Designing a minibinder against a plasmid stabilization protein

The surface covered on the target, a plasmid stabilization protein from Pseudomonadota, ran from an N-terminal strand across neighbouring helices. Isoleucines and alanines formed its hydrophobic centre, with polar and charged residues around the rim. A 70-residue minibinder lay against it using helices 1 and 3.

Target sequence: MPSYRIEIAKQAQKQLRRLPVRVQENIAEKIAILGINPVNPGLDIKRLVNNPLGEFRLRVGNYRVIFNRDDTIRIIQIILIGHRKLIYK

Starting binder: DPPEDRVRAQKRAISRMIRRYFSQEGGGSESALRRLIDALRRHAERNPDARDMADQVIDFLEDFLRERRQ

Backbone model:
Amino acid sequence: MPSYRIEIAKQAQKQLRRLPVRVQENIAEKIAILGINPVNPGLDIKRLVNNPLGEFRLRVGNYRVIFNRDDTIRIIQIILIGHRKLIYK
Amino acid sequence: DPPEDRVRAQKRAISRMIRRYFSQEGGGSESALRRLIDALRRHAERNPDARDMADQVIDFLEDFLRERRQ
Repeated sequence: MPSYRIEIAKQAQKQLRRLPVRVQENIAEKIAILGINPVNPGLDIKRLVNNPLGEFRLRVGNYRVIFNRDDTIRIIQIILIGHRKLIYK
Repeated sequence: DPPEDRVRAQKRAISRMIRRYFSQEGGGSESALRRLIDALRRHAERNPDARDMADQVIDFLEDFLRERRQ
């Protein structure tokens, strides 16, 4: 499976900047790995069914990264980043 | 080696580099990430099959560093 270019939505960039620095670093590590191999077994990913937030959820400790994946143009779009209690309603 | 095996091997190698640099004491700091970027560039020079992957990670890391300063 080829690698993917990572695009981070402006909202997700703002959300990431507000997190503690160590959390930002943990999330950045997982996102970098996600772009190389979105099926890496070290990534905790679930497909979101009928969820208006996005297609997939990556778990990073108590935080969640919501993303879409376009296999045709090979882009991963990071939509939202937040604490597990705040990102689902 | 078949081409898809070489690509899988490079995915594993780059993933290990990323994990190693982030797991070090001070990992994820600007200096640690700049060392990782330099290591990815050298890896891509030695391993053409890794060029596109390495460049995408480098681009992401440079953006991450830029956004943290704001």

All structures came from a model, and the effects on binding were predicted from them rather than measured. Each candidate was compared with its parent, the best design up to that point. Substitutions always refer to the binder.

1. Q56N was predicted to be strongly advantageous. In helix 3, glutamine had lain against target S3 and hydrogen-bonded to it. Asparagine kept the bond and rested against target Y4, suggesting that the shorter amide fitted better beside the strand. This candidate became the parent.

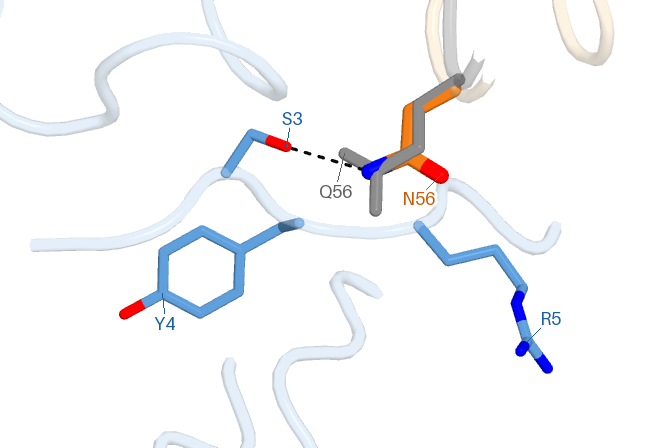
Q56N beside target S3, Y4 and R5, with the old side chain gray, the new one orange and target residues blue. Each close-up shows one of several predicted models, with close polar atoms joined by dashes; the text counts only contacts that most of the models share.

2. M53K, F60R and R68Q together were expected to hurt badly, and the binder could not be placed reliably. Binder F60 had nestled among target I6, I8, A28, I31 and A32, a poor environment for a charge. However, removing the salt bridge from binder R68 to target E25, or charging the lightly engaged position 53, may also have mattered.

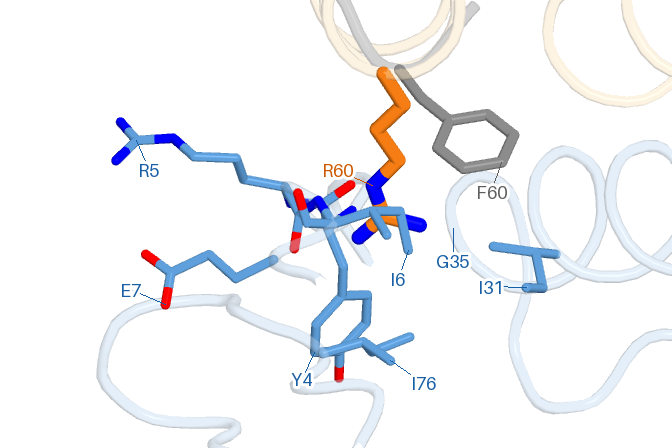
F60R overlaid on the parent's pose, near target Y4, I6 and I31.

3. F64W was predicted to be damaging. The helix 3 phenylalanine had contacted target L16, Q24 and A28, whereas tryptophan traded L16 for E25. The larger ring apparently disturbed its neighbours: binder R68 lost its salt bridge, and binder F22 lost contact with target A28.

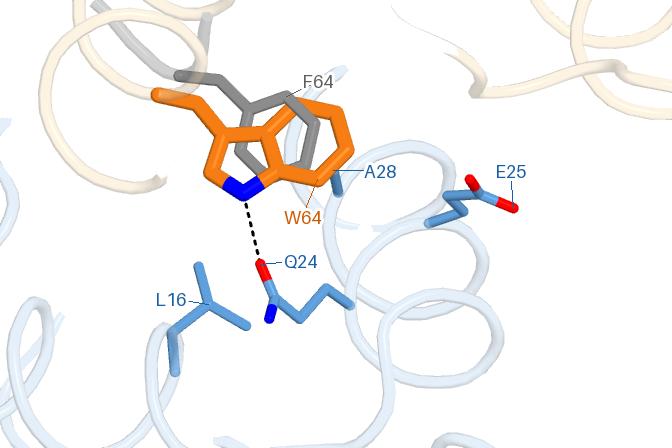
F64W among target L16, Q24, E25 and A28.

4. Combining I18V, N56G and F60W was predicted to be severely damaging, with no dependable binding arrangement. The substitutions shortened a helix 1 contact with target A32 and I33, removed the amide bonded to target S3 and enlarged the central ring. Their effects could not be separated.

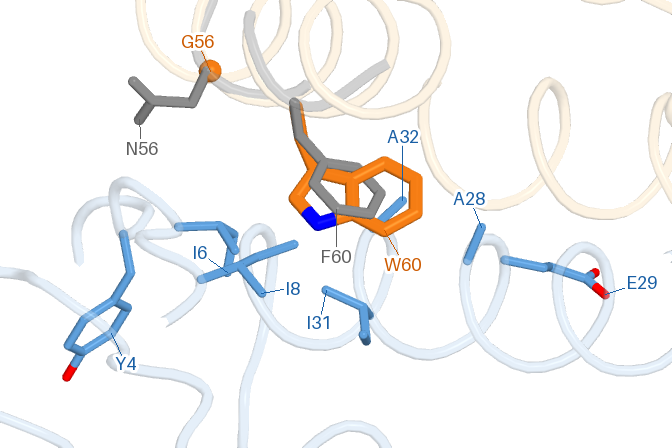
F60W and N56G on the parent's pose, near target Y4, I6, I8 and A32.

5. I18K, R19E and F60S were expected to hurt greatly as a set, and the model found no convincing complex. Binder I18 and F60 had covered the hydrophobic centre, while binder R19 had leaned on target I33 and hydrogen-bonded to N40. Losing so much nonpolar contact was a likely cause.

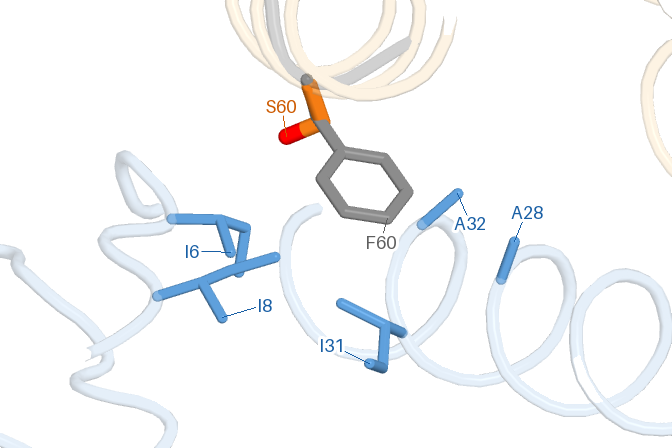
F60S on the parent's pose, facing target I6, I8, A28, I31 and A32.

6. V7M was predicted to be tolerated, without benefit. Valine in helix 1 had made no steady contact, and methionine only grazed target M1, probably too little to matter. The parent was retained.

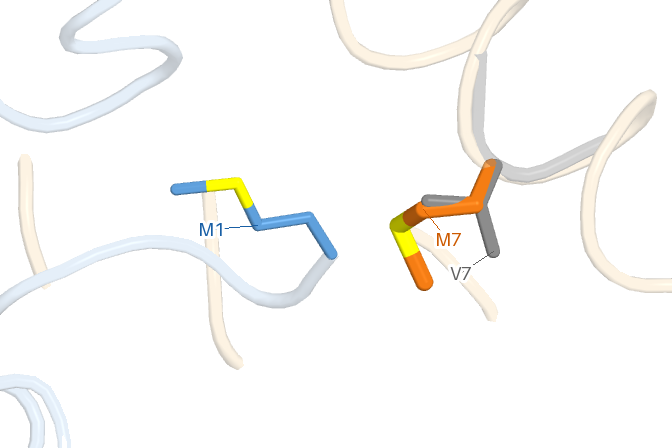
V7M beside target M1.

7. The candidate with R19M, D52L and E67D was predicted to suffer heavy damage, and its placement was uncertain. Methionine could not reproduce arginine's hydrogen bond to target N40, and the shorter acid at 67 might have missed the salt bridge to target R17. Binder D52 had only brushed target S3, but no substitution could be singled out.

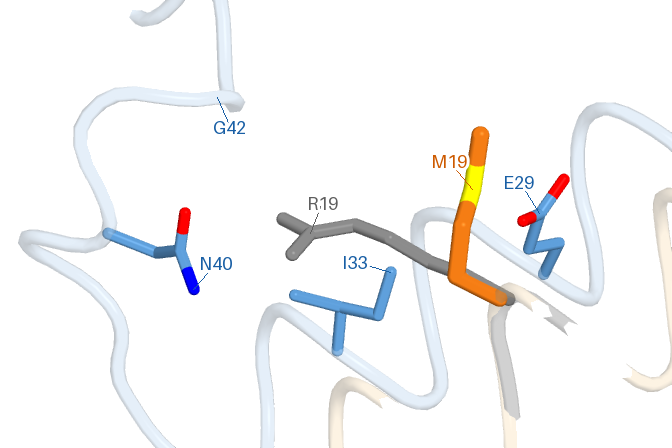
R19M on the parent's pose, near target E29, I33 and N40.

8. G28D, F60Y and F64D were expected to hurt severely, leaving no trustworthy pose. Binder G28, in a loop, had hardly reached target E25. The other two substitutions seemed likelier causes, bringing a hydroxyl to the hydrophobic centre and an acid to where a ring had met target L16 and A28.

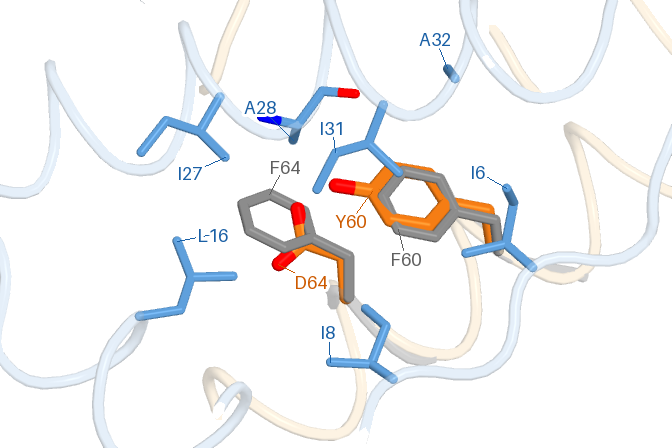
F60Y and F64D on the parent's pose, facing target I8, L16, A28 and I31.

9. S15M was predicted to be highly damaging. Serine in helix 1 had skimmed target I33, I36 and N40. Methionine pressed against both isoleucines, but binder I18 lost its contact with target I33. The long side chain may have crowded existing packing.

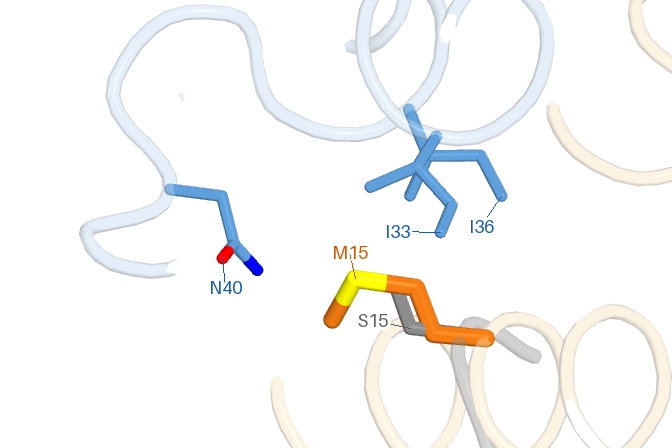
S15M beside target I33, I36 and N40.

10. N56W was expected to hurt a great deal, and no reliable complex emerged. Asparagine had bonded to target S3 and rested on Y4. A bulky indole probably could neither fit that space nor preserve the bond.

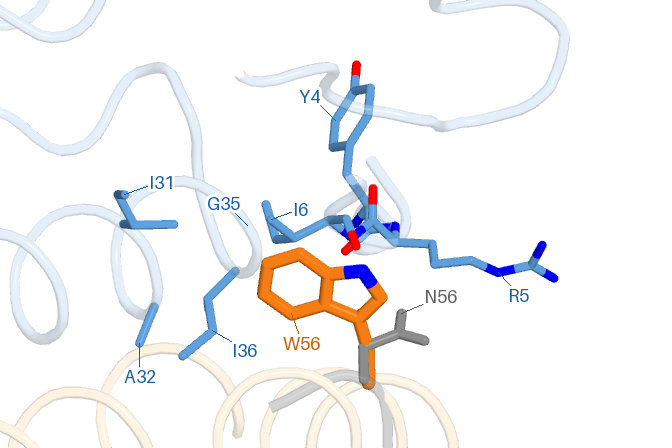
N56W on the parent's pose, near target Y4, R5, I6 and I36.

11. On its own, I18K was predicted to be very damaging, and the binder's position became uncertain. Isoleucine had covered target A32 and I33, whose nonpolar side chains presumably offered nothing to compensate for burying a charge.

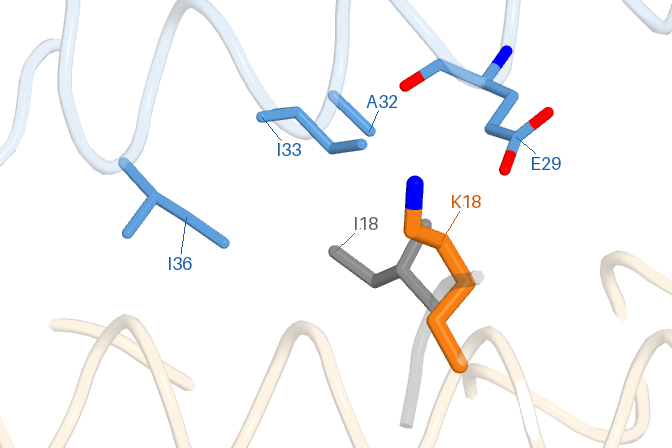
I18K on the parent's pose, facing target E29, A32, I33 and I36.

12. D63Q was expected to help. Aspartate in helix 3 had lacked a steady partner, while glutamine lightly touched target I6, I8 and Q13. These contacts were slight, so removing a charge beside the hydrophobic patch may also have contributed. This candidate became the parent.

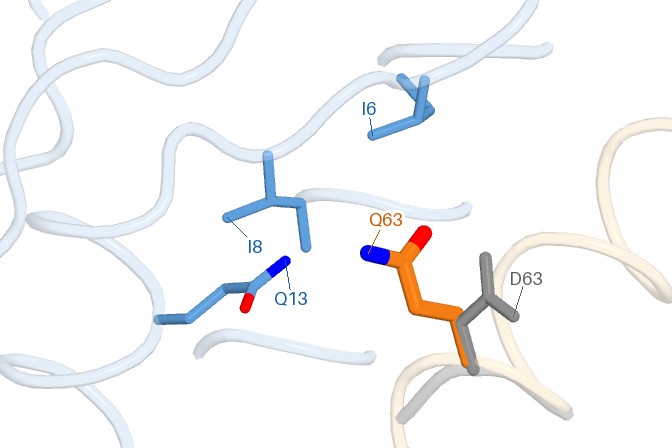
D63Q beside target I6, I8 and Q13.

13. Together, K11R, G28P and F60D were predicted to be severely damaging, with no credible pose. An acid in place of the central ring was the most plausible cause. Yet proline also constrained the loop, and arginine replaced a lysine that had bonded to the target M1 backbone and lain on I36.

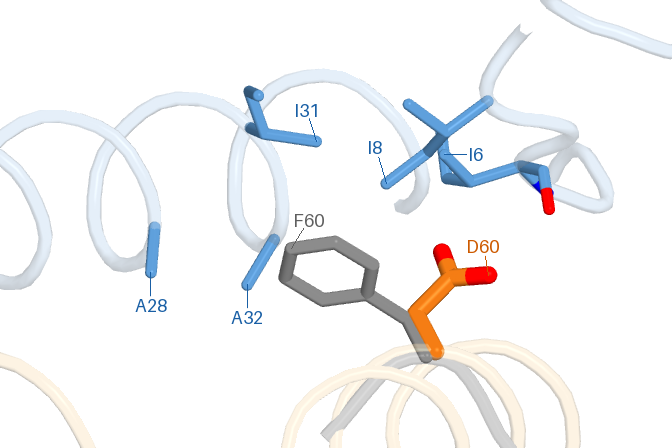
F60D on the parent's pose, among target I6, I8, A28, I31 and A32.

14. Q63I was expected to hurt sharply. Of glutamine's light contacts with target I6, I8 and Q13, isoleucine kept only I8. A branched, nonpolar residue may have suited the strand edge poorly, but the contacts did not explain so large an effect.

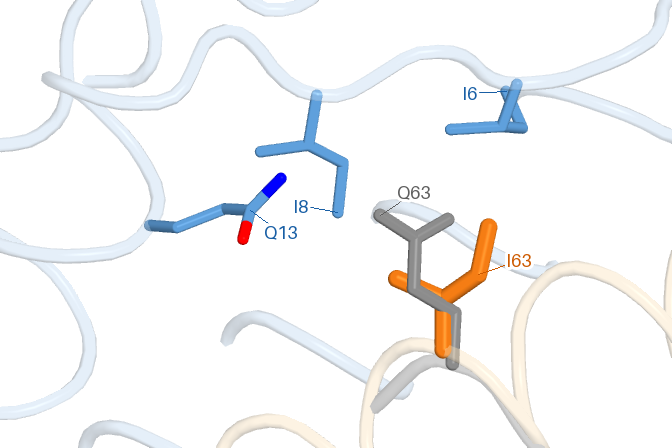
Q63I beside target I6, I8 and Q13.

15. V7M, S15T and E67I were jointly predicted to be advantageous. Isoleucine at 67 gave up the salt bridge to target R17 and instead lay against I8, Q13 and R17, plausibly extending the hydrophobic interface. Threonine met target I33, and methionine grazed target M1. Elsewhere, binder M53 settled on target I36, and binder Q63 hydrogen-bonded to the target I6 backbone. V7M had been neutral alone, but the gain could not be assigned to one substitution. All three passed into the new parent.

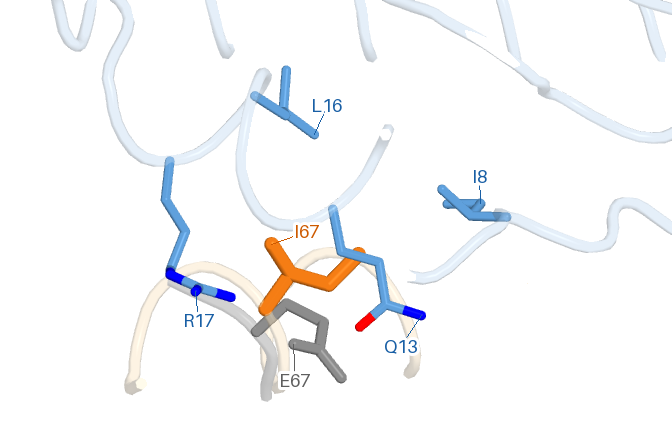
E67I among target I8, Q13, L16 and R17.

16. R68Y was expected to hurt. Near the end of helix 3, tyrosine exchanged the salt bridge to target E25 for contact with V21, and binder I67 shifted from target I8 to L16. The new packing apparently did not repay the lost charge pair.

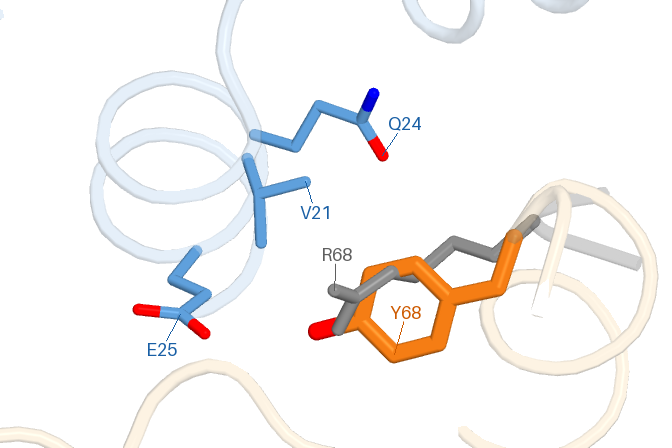
R68Y beside target V21, Q24 and E25.

17. K11Q was predicted to be neutral and was not kept. Like lysine, glutamine in helix 1 bonded to the target M1 backbone and lay on I36. It added a bond to the target I36 backbone and contact with N37, but these brought no evident gain.

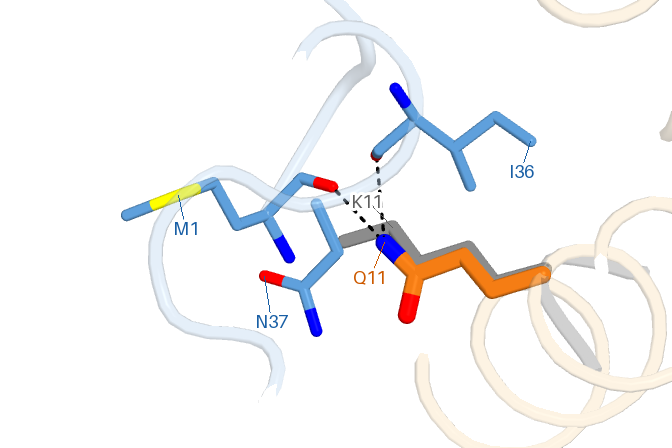
K11Q beside target M1, I36 and N37.

18. V57A was predicted to be tolerated, and the parent stayed. Valine in helix 3 had rested on target I36, which alanine scarcely reached, while binder K11 gained contact with target N37. Other binder residues around target I36 may have made valine dispensable.

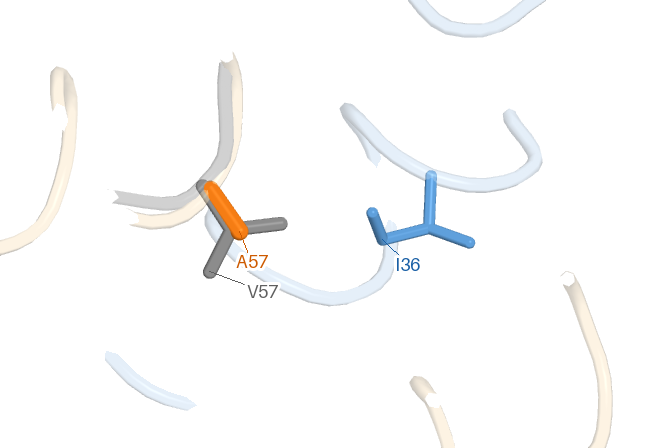
V57A beside target I36.

The best design overall was candidate 15, carrying V7M, S15T, Q56N, D63Q and E67I. It was predicted to bind far better than the starting design, and its interface was modelled with confidence.

Final binder: DPPEDRMRAQKRAITRMIRRYFSQEGGGSESALRRLIDALRRHAERNPDARDMADNVIDFLEQFLRIRRQ

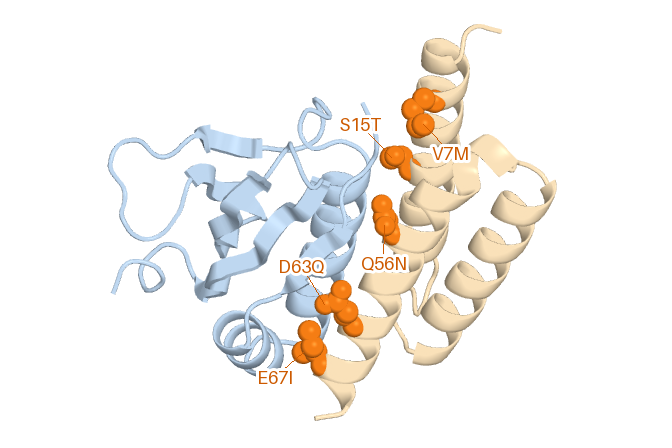
The final complex, with the target pale blue, the binder pale orange and side chains that differ from the start as orange spheres.

For this target, the predictions favored a hydrophobic core: binder F60 between strand and helix, binder F64 against target L16, Q24 and A28, and binder I18 on target A32. Binder I14 and F22 added packing but were never varied. Every candidate that replaced F60 fared far worse, although each carried other substitutions too.

Around that core, the predictions favored a compact amide at binder position 56 for target S3, glutamine at 63 for the strand backbone and arginine at 68 for target E25. Threonine at 15 and isoleucine at 67 were supported only in combination, while positions 7, 11 and 57 accepted the single substitutions tried. The changes to avoid were a charge at 18, much added bulk at 15 or 56, a larger ring at 64, isoleucine at 63 and loss of the salt bridge at 68.